Editing a nanobody against a Rhodococcus stress protein

The target is a stress protein from Rhodococcus sp. LB1, or possibly one domain of it. Its binding site is a largely helical surface with an adjoining strand.

Target sequence: MIRHVFAWKVVDSRDGGKVIDMLTAFSKKVDVVRSFEIGPHTGDPGDNGDPWDGVLITDFDDWQGLETYSHHPAHVELVAELLPLVKERAVIDFVRAEGNGKL

Starting nanobody (VHH): EVQLVESGGGLVQPGGSLRLSCAASGSLYGIALKAWYRQAPGKGRELVAGILSDGYLKYADSVKGRFTISRDNAKNTLYLQMNSLRPEDTAVYYCAFLKWTRSGRDLIFYWGQGTLVTVSS

Computed backbone of the complex, before any changes:
């Protein structure tokens, strides 16, 4: 299972909800998304510099699923509206290790 | 890399027209979107009009029927014909190309420096 992590910082602090709404709607539309979690930063900032404003975590069955997500017909339209609201982004893609979960 | 240079901005009266041009140069392969954005004072950048790679045209609701996006691929030029201009169309207008990265997984914007359009009596 492939995990895609997308973090962002907004240009305008008032746009945090709009970014979450756009990403939620897109993640629900794309059939290859196995599951996703999304949320704003709500913790204390700590000693690690300025915190990111939010995170989207999406899971796919395989790398082909991530490829399909990235090239989905709605993805370019999402990016066209979303990225002008975002001043900084970070992406991490990795193979999710089975059995590391402890809840 | 992509370089974009806008021209054609200026001062115009309400109801007037302007034609914006954007000359593109550099590595012009893998362009997913060619678009005009605008930014009014105290506001964020918003999409005005775009041409997707398949030729599909997209317009903001506020400009439908008044603005027309077009391109000349032989000249690598993007156009915005703006008719029936209103004071609320006053903004800096930006040409933008959204390009796939070499990996084909990410999209990156290239922006021009902008051209000012002022609609005032």
């Amino acid at each position: 299972m492939i995990r895609h992590v997308f973090a962002w910082k907004v240009v305008d602090s008032r746009d945090g909800g709009k970014v979450i709404d756009m990403l939620t709607a897109f993640s629900k539309k794309v059939d290859v998304v196995r599951s996703f979690e999304i949320g704003p930063h709500t913790g204390d900032p700590g000693d690690n510099g300025d915190p990111w404003d939010g995170v989207l975590i999406t899971d796919f069955d395989d790398w082909q699923g991530l490829e399909t997500y990235s090239h989905h017909p709605a993805h370019v339209e999402l990016v066209a509206e979303l990225l002008p609201l975002v001043k900084e982004r970070a992406v991490i893609d990795f193979v999710r290790a089975e059995g590391n979960g402890k809840l | 890399e992509v370089q974009l240079v806008e021209s054609g901005g200026g001062l115009v009266q309400p109801g007037g027209s302007l034609r914006l041009s954007c000359a593109a140069s550099g590595s012009l392969y893998g362009i997913a979107l060619k678009a005009w954005y605008r930014q009014a004072p105290g506001k964020g950048r918003e999409l005005v009009a775009g041409i997707l790679s398949d030729g599909y045209l997209k317009y903001a609701d506020s400009v439908k029927g008044r603005f027309t996006i077009s391109r000349d691929n032989a000249k690598n030029t993007l156009y915005l014909q703006m008719n029936s201009l209103r004071p609320e169309d006053t903004a800096v207008y930006y040409c933008a190309f959204l390009k796939w990265t070499r990996s084909g997984r990410d999209l990156i914007f290239y922006w021009g420096q902008g051209t000012l359009v002022t609609v005032s009596s």

All structures and binding changes here are computed, with none measured. Numbering runs sequentially along each chain, not by an antibody scheme. Residues named from 66 to 93 are the target's; all others are the binder's. Each design is made from, and compared with, the best so far, called the reference.

1. L33M/F109L. In CDR1, L33 grazes the target's V76 and A80; in CDR3, F109 rests on L83 and P84. Model output for the pair: improved binding. M33 settles against V76 and A80, L109 keeps both contacts, and the binder's L98 and W111 gain A80 and P84, respectively. Flexible methionine and smaller leucine may fit this nonpolar patch more closely. Both edits enter the reference.

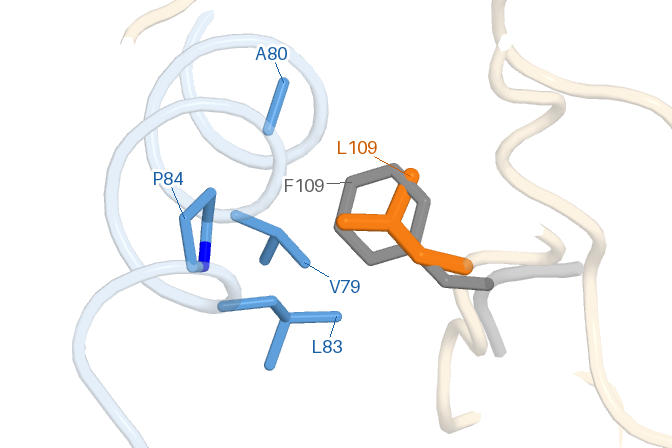
F109L beside the target's V79, A80, L83 and P84, with the old side chain gray, the new one orange and target residues blue. Only one of the repeated predictions is pictured each time, with dashes for its possible hydrogen bonds; the text follows the consensus of the predictions, so the two can differ.

2. L52F/W100Y/T101G. L52 in CDR2 brushes the target's E77; in CDR3, W100 lies against H71 and T101 has no lasting contact. These edits probably improve binding. F52 covers V76 and E77, while Y100 keeps H71 and hydrogen-bonds to the S70 backbone. G101 makes no steady contact. The binder's R105 gains L66 and S70, though M33 loses V76. Broader packing and the new bond may both help. All three edits are carried forward.

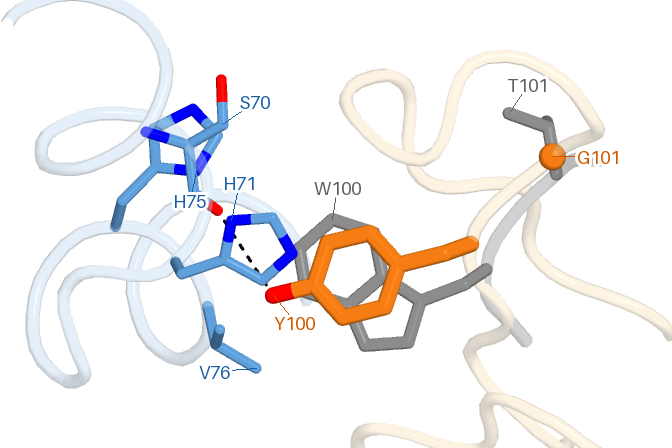
W100Y/T101G with the target's S70, H71, H75 and V76.

3. M33I/Y100Q/R105Y. M33 touches the target's A80, Y100 engages S70 and H71, and R105 in CDR3 lies along L66 and S70. Predicted binding verdict: greatly worsened. I33 shifts to V76 and Y105 to V91 and D93. Q100 keeps the S70 bond but leaves H71, as does the binder's G104. Losing hold of H71 may be the cost, so the reference stands.

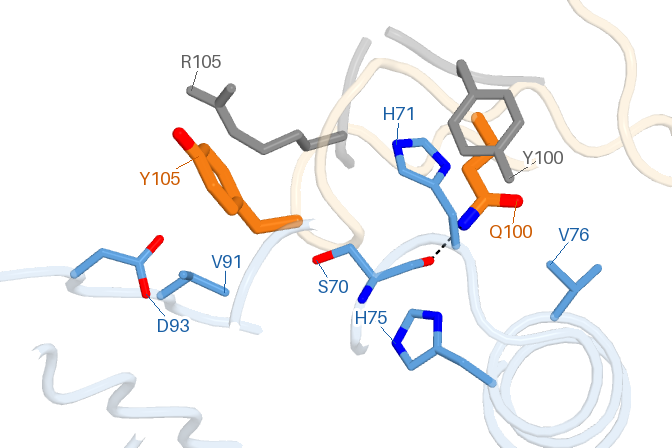
R105Y/Y100Q with the target's S70, H71, V91 and D93, the old binder laid onto the new pose.

4. F52L/Y100W/L109F. These restore starting residues where F52 meets the target's V76 and E77, Y100 meets S70 and H71, and L109 meets L83 and P84. Affinity probably sinks far below the reference. L52 loses V76, and W100 reaches V76 but lacks the S70 bond. F109 adds V79 while the binder's L98 and W111 lose contacts, suggesting that a ring here crowds its neighbours.

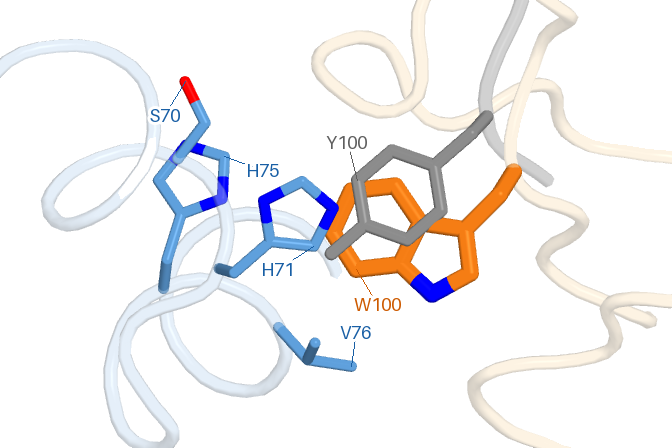
Y100W with the target's S70, H71, H75 and V76.

5. A32W/K58H. A32 in CDR1 sits against the target's V76, and K58 in CDR2 forms salt bridges with E77 and E81. This variant is predicted to be a much weaker binder than the reference. It cannot be placed reliably on the target, so its contacts are unknown. Tryptophan may be too bulky, and mostly neutral histidine is a poor substitute for lysine's charge.

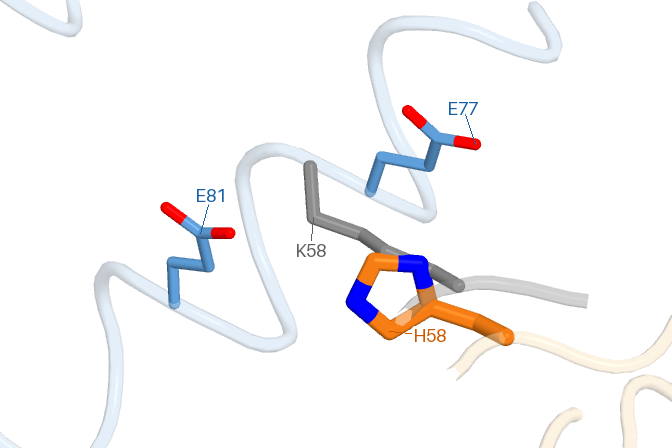
K58H with the target's E77 and E81.

6. L98T/G104A/L109N. In CDR3, L98 contacts the target's V79 and A80, the G104 backbone hydrogen-bonds to H71, and L109 covers L83 and P84. Model output for the trio: severely impaired binding. No dependable arrangement emerges. Replacing two leucines with polar residues plausibly weakens the hydrophobic centre of the interface.

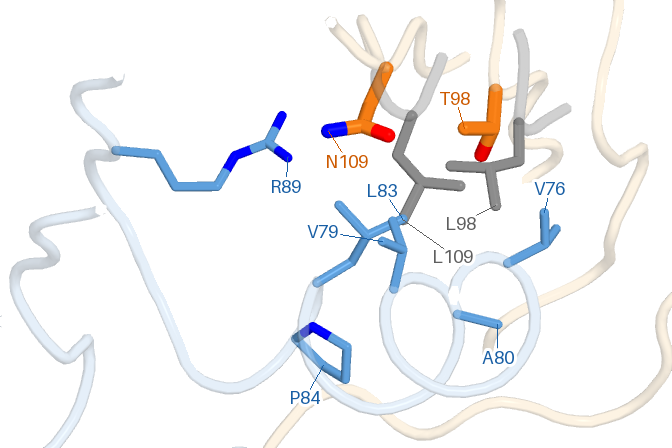
L98T/L109N with the target's V79, A80, L83 and P84.

7. S53D/I108Y. S53 in CDR2 has no stable contact, and I108 in CDR3 skims the target's R89. The pair probably makes little difference to binding. D53 stays unengaged and Y108 leans on R89, but the binder's L98 loses V79 and W111 loses P84. Gains and losses may cancel, and neither edit is kept.

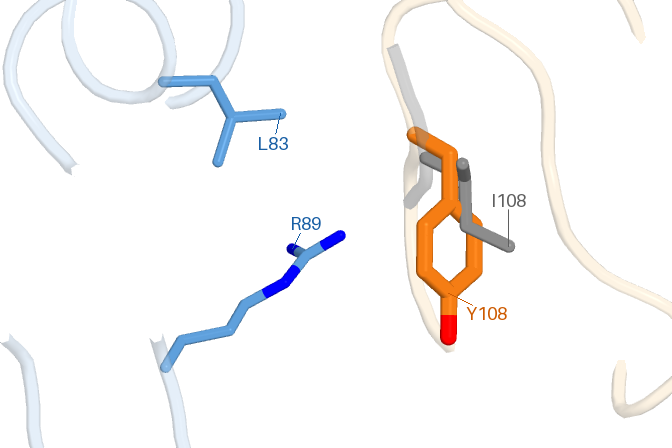
I108Y with the target's L83 and R89.

8. Y56R/G101S/L109F. Y56 in CDR2 grazes the target's E77, G101 is unengaged, and L109 rests on L83 and P84. Computed binding verdict: worsened. R56 forms a salt bridge with E77 while K58 loses its own, and F109 gains A80 while L98 loses it. S101 finds no partner. The new contacts seem merely to displace existing ones.

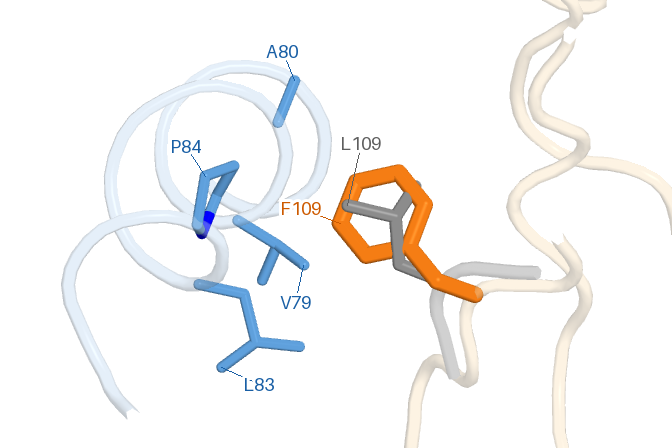
L109F with the target's V79, A80, L83 and P84.

9. Y100W/R102P/L109F. Y100 holds the target's S70 and H71, R102 in CDR3 has no regular partner, and L109 covers L83 and P84. Affinity probably falls well below the reference. As in design 4, W100 lacks the S70 bond and F109 spreads as L98 and W111 lose contacts. P102 stays unengaged but could also constrain the loop.

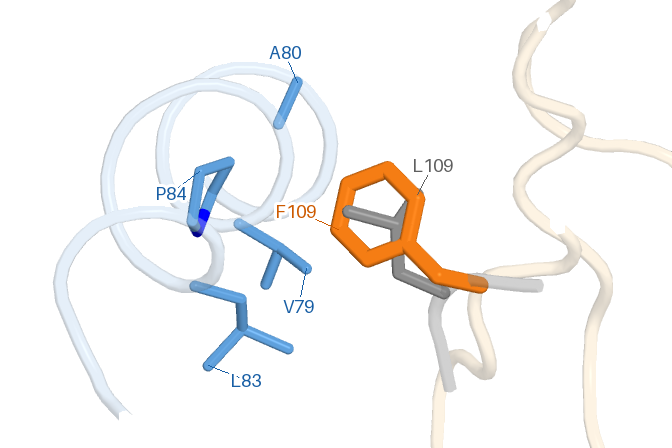
L109F with the target's V79, A80, L83 and P84.

10. L57T/I108Y. L57 in CDR2 makes no sustained contact, and I108 lightly touches the target's R89. This variant is expected to bind about as well as the reference, which is retained. T57 remains unengaged, and Y108 again meets R89. The binder's Y37 and L47 gain packing against A80 and E81, while L98 loses V79. Tyrosine at 108 appears tolerated without clear benefit.

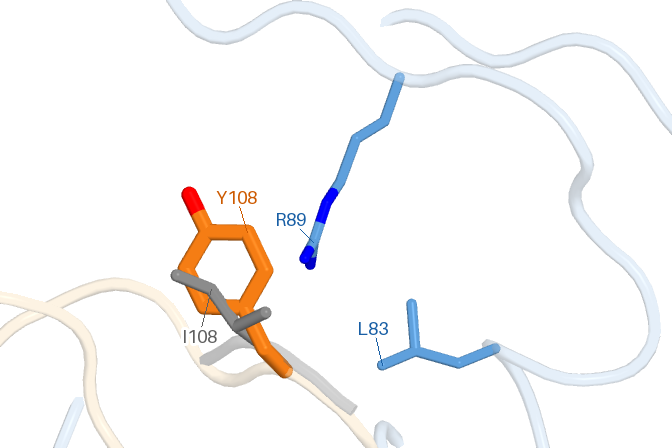
I108Y with the target's L83 and R89.

11. F52Y/Y100H/I108L. F52 covers the target's V76 and E77, Y100 engages S70 and H71, and I108 brushes R89. Model output for these edits: sharply impaired binding. Y52 and L108 keep their predecessors' contacts, but H100 loses the S70 bond and only grazes H71. The shorter ring at 100 is the likeliest cause, though it is not tested alone.

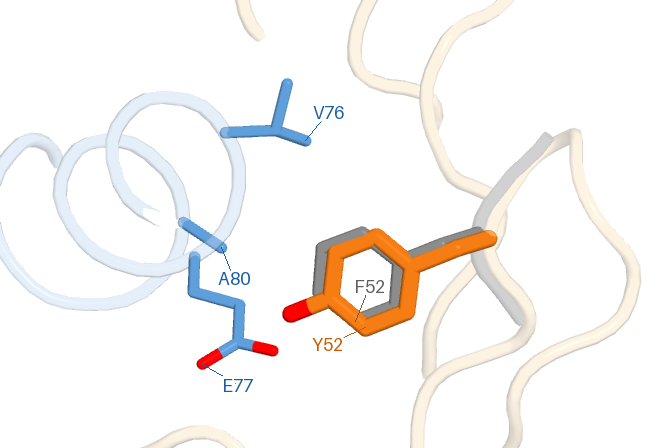
F52Y with the target's V76, E77 and A80.

12. Y100L/G104N/L109I. Y100 and G104 both contact the target's H71, Y100 also bonds to S70, and L109 spans L83 and P84. The combination probably impairs binding greatly. L100 makes only glancing contacts, N104 lets go of H71, and I109 retains just L83. CDR3 seems to loosen at both ends of the site.

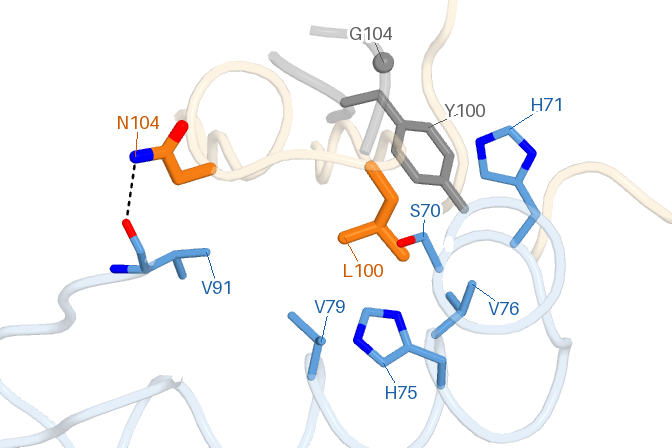
Y100L/G104N with the target's S70, H71, H75 and V76.

13. L98P/G104D. L98 lies against the target's V79 and A80, and G104 bonds to H71 through its backbone. Predicted binding verdict: much worsened. The model finds no trustworthy placement. Proline could distort the base of CDR3, and aspartate may be unwelcome near the target's acidic E67.

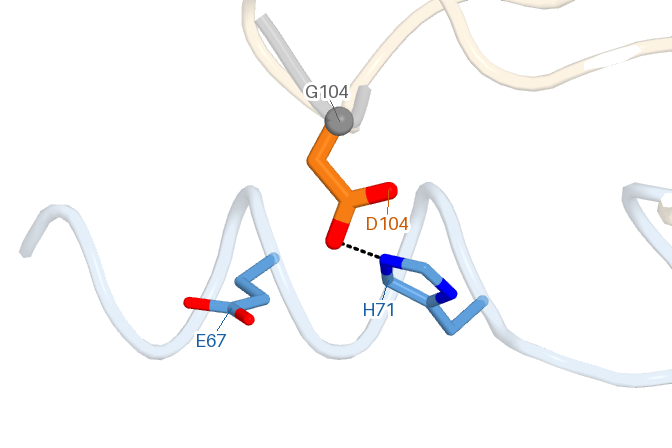
G104D with the target's E67 and H71.

14. K58H/Y100H. K58 pairs with the target's E77 and E81, and Y100 with S70 and H71. Affinity probably drops far below the reference. H58 offers a hydrogen bond to E77 in place of the salt bridges, and H100 touches H71 without bonding to S70. Histidine seems to supply neither lysine's charge nor tyrosine's reach.

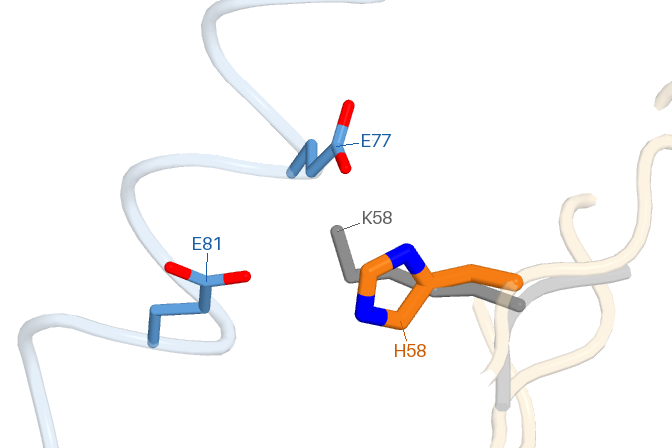
K58H with the target's E77 and E81.

15. Y56T/G104Y. Y56 skims the target's E77, and the G104 backbone bonds to H71. This variant is predicted to be a weaker binder than the reference. T56 loses its slight contact, Y104 preserves the backbone bond, and the binder's Y37 gains packing against A80. These contacts do not readily explain the decline.

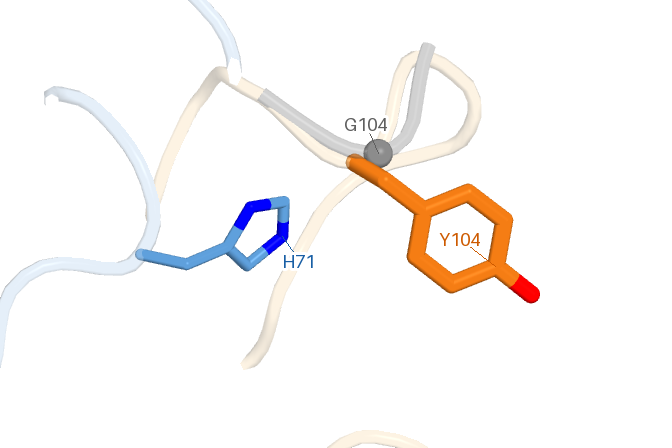
G104Y with the target's H71.

16. Y56D/L107V. Y56 brushes the target's E77; L107 in CDR3 covers V76 and V79 and hydrogen-bonds through its backbone to R89. Model output for the pair: heavily impaired binding. V107 keeps that bond and V79 but trades V76 for L83, while the binder's R105 leaves L66 and S70. Valine may be too short, and the unengaged D56 may be repelled by E77.

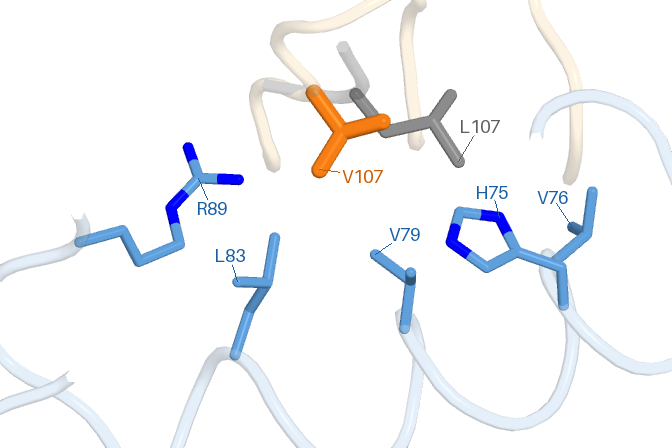
L107V with the target's V76, V79, L83 and R89.

17. F52K/L107Q. F52 lies over the target's V76 and E77, while L107 engages V76, V79 and R89. These edits probably weaken binding a great deal. K52 keeps both contacts and adds a salt bridge to E77, but Q107 loses V76. The bridge apparently cannot offset having polar groups beside the target's valines.

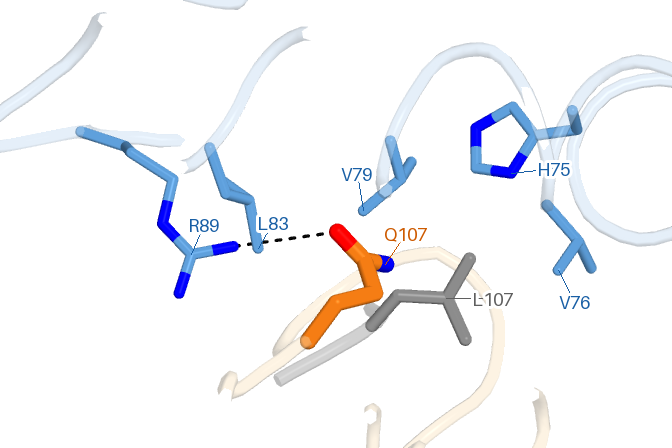
L107Q with the target's V76, V79, L83 and R89.

18. A32L/I108Q. A32 touches the target's V76, and I108 grazes R89. Computed binding verdict: greatly worsened. Both replacements keep those contacts, yet L98 loses V79 and A80, and G104 loses its H71 bond. Together with design 5, this suggests that bulk at 32 pushes CDR3 away, though Q108 may contribute.

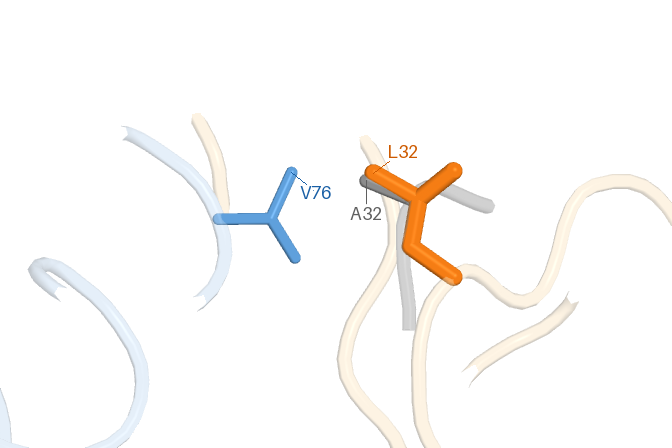
A32L with the target's V76.

19. F52L/Y56G/L109F. F52 contacts the target's V76 and E77, Y56 skims E77, and L109 covers L83 and P84. Affinity probably sinks far below the reference. L52 keeps both contacts, but G56 has none and K58 loses E77. F109 trades P84 for V79, which L98 loses. Y56 may help position K58, although that bridge survives other replacements at 56.

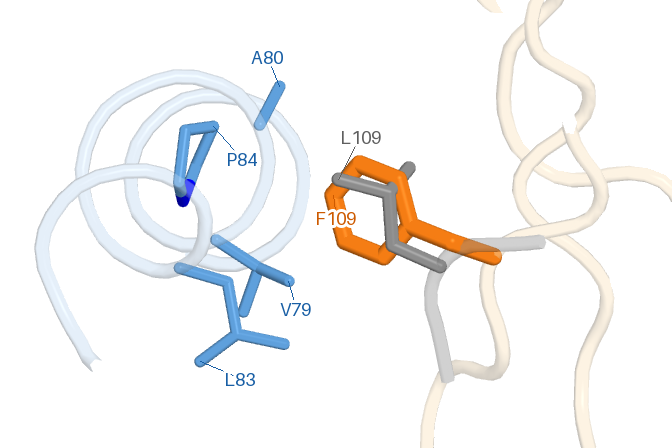
L109F with the target's V79, A80, L83 and P84.

The best overall is design 2, carrying L33M/L52F/W100Y/T101G/F109L. It is predicted to bind far better than the start, with moderate confidence in its interface.

Final sequence: EVQLVESGGGLVQPGGSLRLSCAASGSLYGIAMKAWYRQAPGKGRELVAGIFSDGYLKYADSVKGRFTISRDNAKNTLYLQMNSLRPEDTAVYYCAFLKYGRSGRDLILYWGQGTLVTVSS

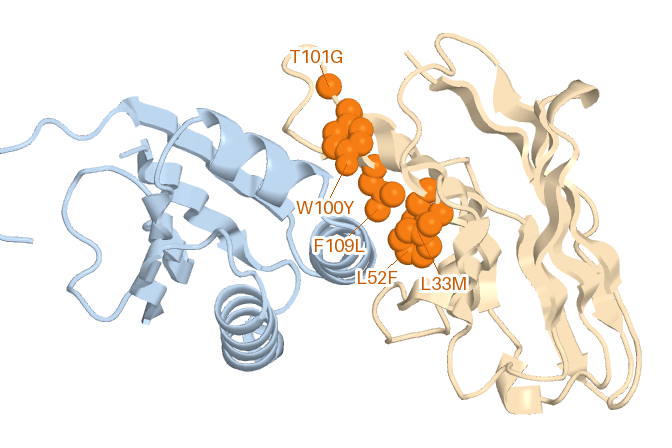
The final complex, with the target pale blue, the binder pale orange and side chains that differ from the start shown as orange spheres.

Since every design combines edits, preferences at single positions remain inferences. The predictions favor close nonpolar cover of the target's V76, V79, A80, L83 and P84: small alanine at binder position 32, methionine at 33, phenylalanine at 52, and leucines at 98, 107 and 109, supported by the framework's Y37 and W111. Around this patch, they favor tyrosine at 100 for both S70 and H71, glycine at 104 beside H71, arginine at 105 along L66 and S70, and lysine at 58 for E77 and E81, with Y56 retained nearby. Positions 53, 57 and 108 appear to allow some variation. The predictions disfavor bulk at 32, a ring at 109, polar or shorter replacements for the leucines, and new contacts that come at a neighbour's expense.